# Refining a nanobody against elongation factor 1-beta

The target is elongation factor 1-beta from Aeropyrum pernix, a component of the translation machinery. The site spans several strands, adjoining loops and part of a helix.

Target sequence: MARVAVVVKVYPDDVSIDPKTLAERIKSKLPSGYEVLAEGEEPIAFGLKALKLVIAMNEDTEGGTEEVEQLLKNIEGVQEVEVENVSRMQ

Starting nanobody: QLQLVETGGGLVKPGGSLRLSCVVSGFTSGYYLDAWVRQAPGKELEWVSSIFSSRRKGYYEDSVKGRFTISTDNAKNTLYLQMSSLKPEDTAVYYCARLTFIRGGKFEVITHWGQGTQVTVSS

Residues are numbered sequentially along each chain, not by an antibody scheme. All structures and outcomes here are computed, and none has been tested experimentally.

## Candidate 1: L33F

Does L33F disrupt the binder's association with the target?

Result: No, predicted association is unaffected. In CDR1, binder Leu33 rests against target Val15, Phe46 and Leu48. Phenylalanine is also hydrophobic, but cannot be placed reliably, so its contacts are unknown. The starting nanobody remains the working design.

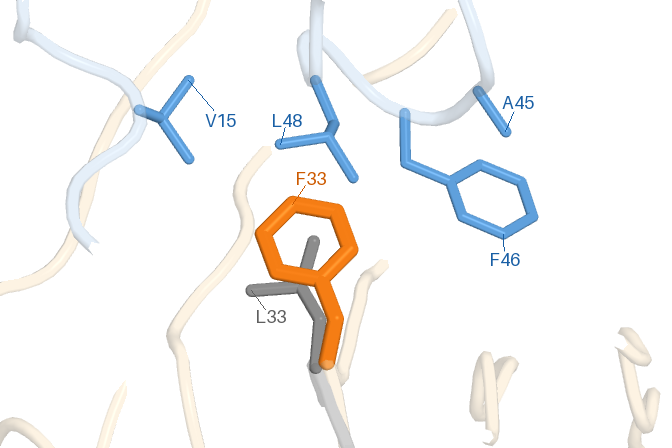
L33F beside target Val15, Phe46 and Leu48, with the old side chain gray, the new one orange and target residues blue. The close-ups each come from a single predicted structure, whose polar contacts are dashed; the text follows the consensus of the predictions, so the two can differ.

## Candidate 2: Y31Q + F107A

What's the likely effect of Y31Q + F107A?

Result: Likely no real change. Binder position 31 touches target Gln79 either way. In CDR3, alanine trades the ring's contacts with target Tyr11 and Glu82 for one with Glu80. Binder Arg103 loses its salt bridge, while new packing by binder Ser50, Phe101 and Lys106 may compensate. Neither substitution is kept.

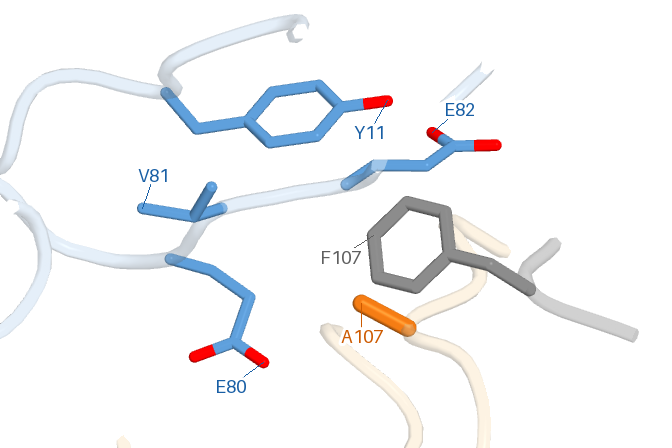
F107A near target Tyr11, Glu80 and Glu82.

## Candidate 3: F52N

Does F52N leave affinity intact?

Result: Yes, predicted affinity is intact. Binder Phe52, in CDR2, lies against target Asp13, Asp14, Val15 and Leu48. The smaller, polar asparagine has no dependable modelled position, so contacts cannot explain this tolerance. Phe52 stays.

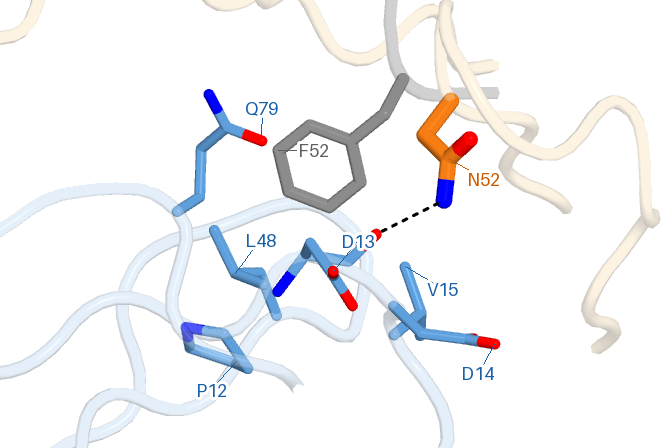
F52N near target Asp13, Asp14, Val15 and Leu48.

## Candidate 4: Y31F + F52M + R103K

Does Y31F + F52M + R103K make the binder stick better?

Result: Yes, predicted binding improves slightly. Binder Phe31 still meets target Gln79 without the hydroxyl. Flexible Met52 follows the target's Asp13 to Val15 loop but leaves Leu48. Binder Lys103 retains the salt bridge to target Glu80 and adds packing there, while losing a hydrogen bond to the Val81 backbone. No single substitution can be credited, and all three enter the working design.

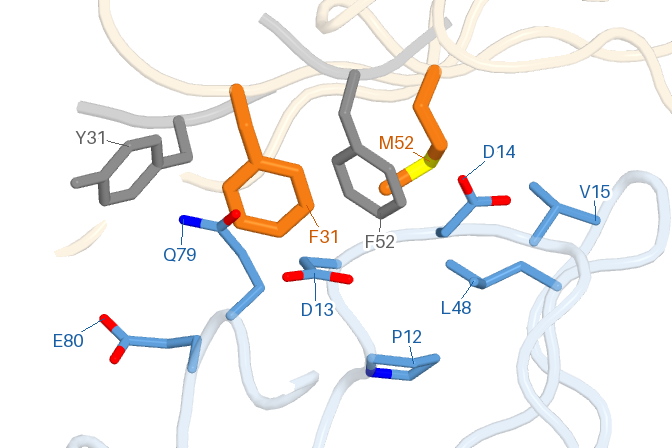
F52M and Y31F with target Asp13, Asp14, Val15 and Gln79.

## Candidate 5: R56T + T111Y

Does R56T + T111Y disrupt association?

Result: No, modelled association is about the same. Binder position 56 makes no lasting target contact in either form. Tyr111 keeps threonine's contact with target Phe46, reaches Ala45 and hydrogen bonds to the Ile44 backbone. Binder Arg55 also gains a salt bridge to target Asp14. These additions bring no evident benefit, and the pair is dropped.

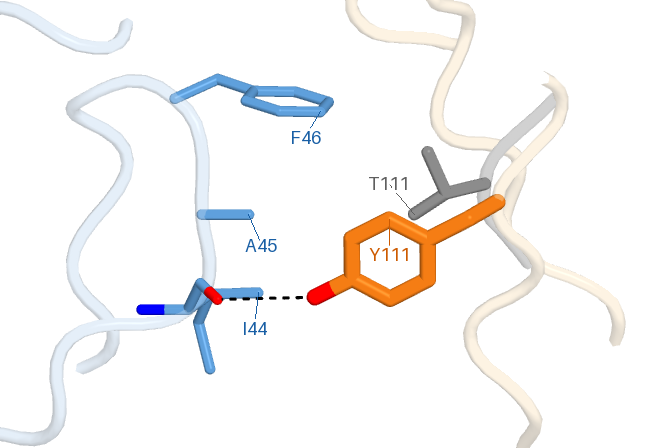
T111Y beside target Ile44, Ala45 and Phe46.

## Candidate 6: R55K

What's the likely effect of R55K?

Result: Likely a gain in binding. Binder Arg55 pairs with target Asp13 in the starting complex but has no steady partner in the working design. Lysine restores that packing and salt bridge, and binder Tyr59 regains target Ser16. Since the charge is unchanged, a better fit to this acidic loop may be responsible. Lys55 is kept.

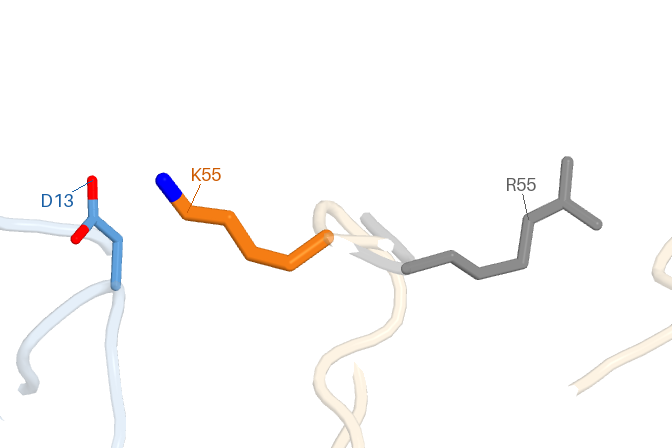
R55K near target Asp13, with the old binder laid onto the new pose.

## Candidate 7: F107I + I110K

Does F107I + I110K leave affinity unchanged?

Result: No, predicted affinity actually increases. Binder Ile107 preserves the ring's packing against target Tyr11, Glu80 and Glu82, and its backbone now hydrogen bonds to Glu82. Binder position 110 has no stable contact before or after, though lysine's charge could suit the acidic surroundings. Either substitution may contribute, and both are carried forward.

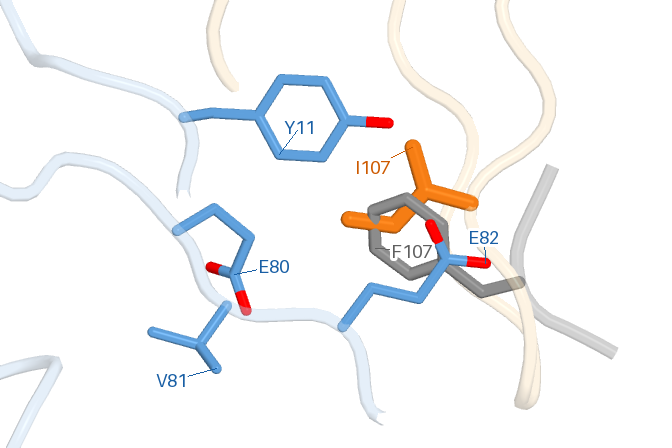
F107I with target Tyr11, Glu80 and Glu82.

## Candidate 8: Y59T + K106H + I107W

Does Y59T + K106H + I107W help the binder stick?

Result: No, predicted binding worsens. Bulky Trp107 loses isoleucine's contact with target Tyr11 and the backbone hydrogen bond to Glu82. Mostly neutral His106 only grazes Glu82, where lysine packs. Binder Thr59 retains target Val15 and Ser16 and adds a hydrogen bond to the latter's backbone. The CDR3 losses are a plausible cause, but are not tested separately. All three are discarded.

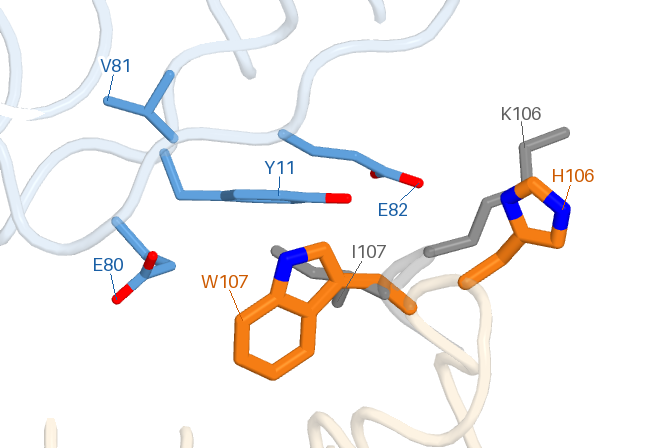
I107W and K106H near target Tyr11, Glu80 and Glu82.

## Candidate 9: K55R

Does K55R disrupt association?

Result: No, computed association barely changes. Binder Lys55 touches target Asp13 and Asp14 and forms a salt bridge with the first; arginine bridges to both. Lysine's earlier advantage therefore seems to depend on the surrounding design. The working design retains Lys55.

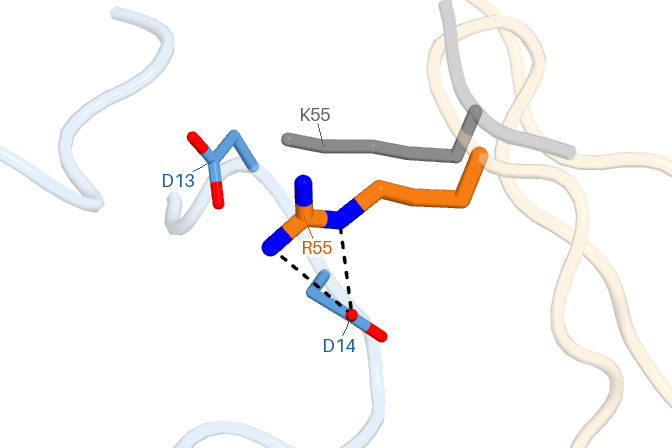
K55R beside target Asp13 and Asp14.

## Candidate 10: S54N

What's the likely effect of S54N?

Result: Likely no real change. Serine and asparagine at this CDR2 position both merely brush target Asp13 and Gln79, suggesting that neither polar group contributes much. Ser54 stays.

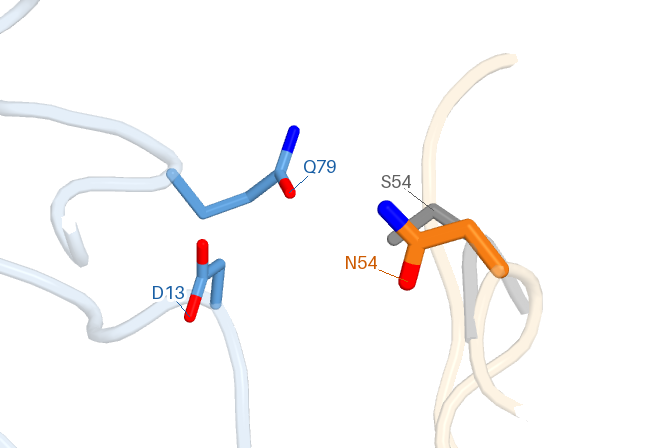
S54N near target Asp13 and Gln79.

## Candidate 11: R56T

Does R56T alone leave affinity intact?

Result: Yes, affinity is predicted to hold. Neither side chain engages the target consistently, which may be why this positive charge is dispensable. The substitution is not adopted.

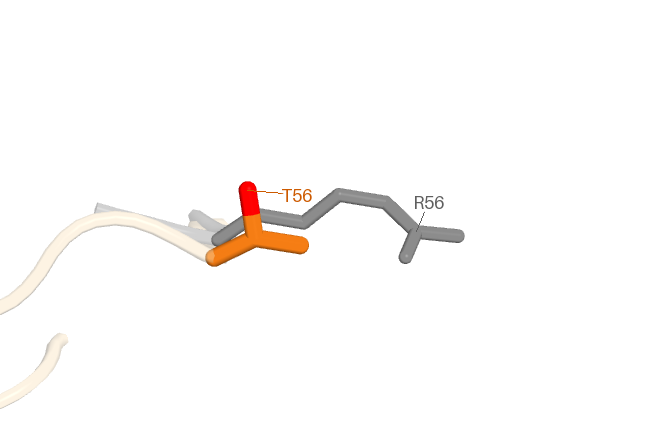
R56T, with no target residue close enough to be drawn.

## Candidate 12: V109R

Does V109R make the binder stick better?

Result: Yes, modelled binding improves. Binder Val109 scarcely reaches target Tyr11 and Ile44. The longer arginine lies against Ile44 and forms a salt bridge with target Glu42, apparently outweighing repulsion from nearby target Lys9. Binder Phe31 and Phe101 gain packing with target Tyr11 and Ile44 respectively, and binder Lys103 pairs with target Glu69. Arg109 joins the working design.

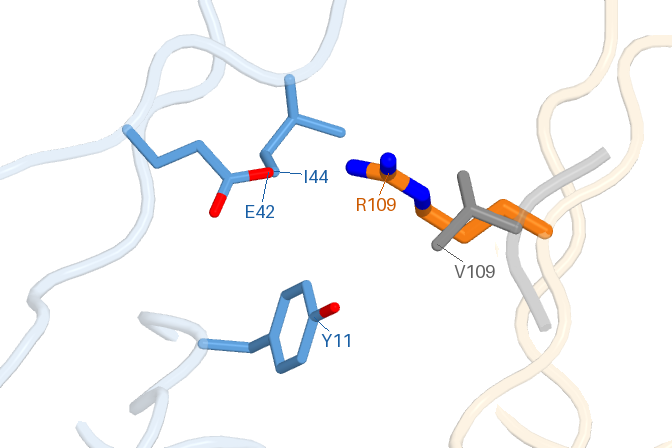
V109R with target Tyr11, Glu42 and Ile44.

## Candidate 13: L33K + I107R

Does L33K + I107R disrupt association?

Result: Yes, association is predicted to be severely disrupted. Binder Leu33 contacts target Phe46 and Leu48, while Ile107 lies against target Tyr11, Glu80 and Glu82. Neither replacement can be positioned with confidence. Burying lysine's charge in a hydrophobic patch could be costly, but its effect cannot be separated from arginine's. Both are rejected.

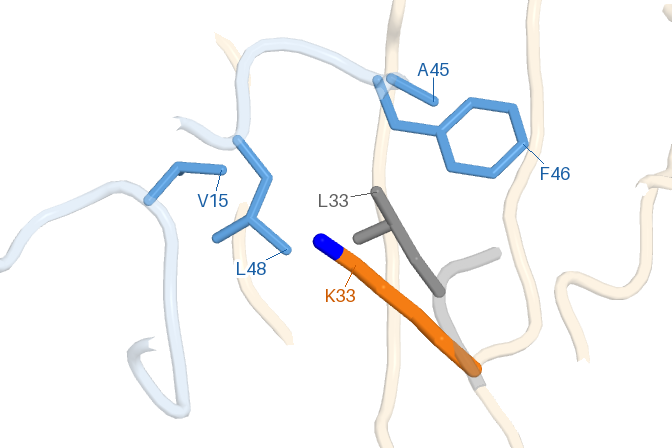
L33K near target Val15, Phe46 and Leu48.

## Candidate 14: S54N

What's the likely effect of S54N with Arg109 now present?

Result: Likely little change. Where serine makes only glancing contact, Asn54 hydrogen bonds to target Gln79. Binder Lys103 loses its salt bridge to target Glu69 and binder Tyr59 leaves target Ser16, perhaps offsetting that bond. Ser54 is retained.

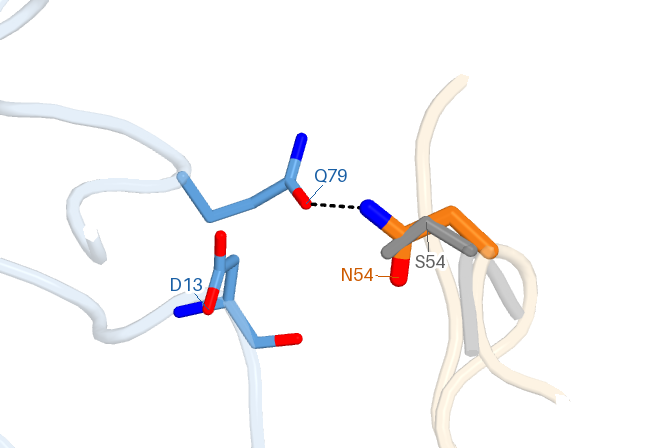
S54N beside target Asp13 and Gln79.

## The final design

Candidate 12 is the best overall, carrying Y31F + F52M + R55K + R103K + F107I + V109R + I110K. Its predicted binding is far better than the starting nanobody's, with moderate confidence in the modelled interface.

Final sequence: QLQLVETGGGLVKPGGSLRLSCVVSGFTSGFYLDAWVRQAPGKELEWVSSIMSSKRKGYYEDSVKGRFTISTDNAKNTLYLQMSSLKPEDTAVYYCARLTFIKGGKIERKTHWGQGTQVTVSS

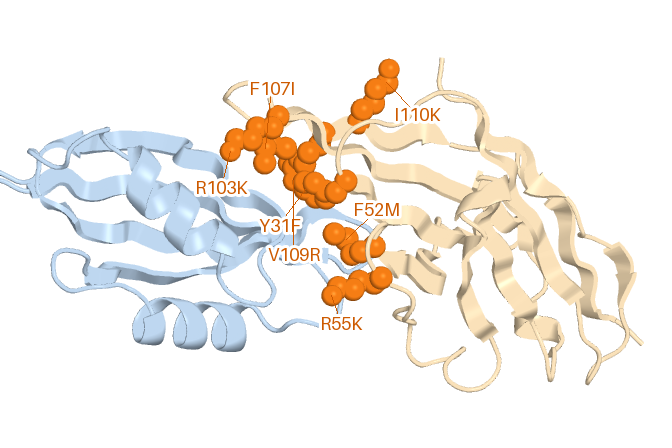
The final complex, with the target pale blue, the binder pale orange and substituted side chains as orange spheres.

## What this target wants from a binder

The predictions favor a largely hydrophobic pocket around target Phe46, formed by binder Leu33, Ala35, Val37, Trp47, Ala97, Leu99, Thr111 and Trp113, with Trp47 and Ser50 hydrogen bonding to its backbone. Most of these positions are never varied, so their importance is inferred from contacts. Nonpolar binder residues at 31, 101 and 107 cover target Tyr11, while Met52 and Tyr59 meet the target's Val15 loop.

Around this core, the predictions favor positive side chains that reach acidic partners: lysine or arginine at binder 55 for target Asp13, Lys103 for target Glu69 and Glu80, and Arg109 for target Glu42. Binder Lys106 and Ile107 add packing and hydrogen bonds along the target's Glu82 strand.

They disfavor introducing positive charges at binder 33 and 107 together, and combining Trp107 with His106 and Thr59. The substitutions tried at 54, 56 and 111 offer no predicted gain, even when they add contacts.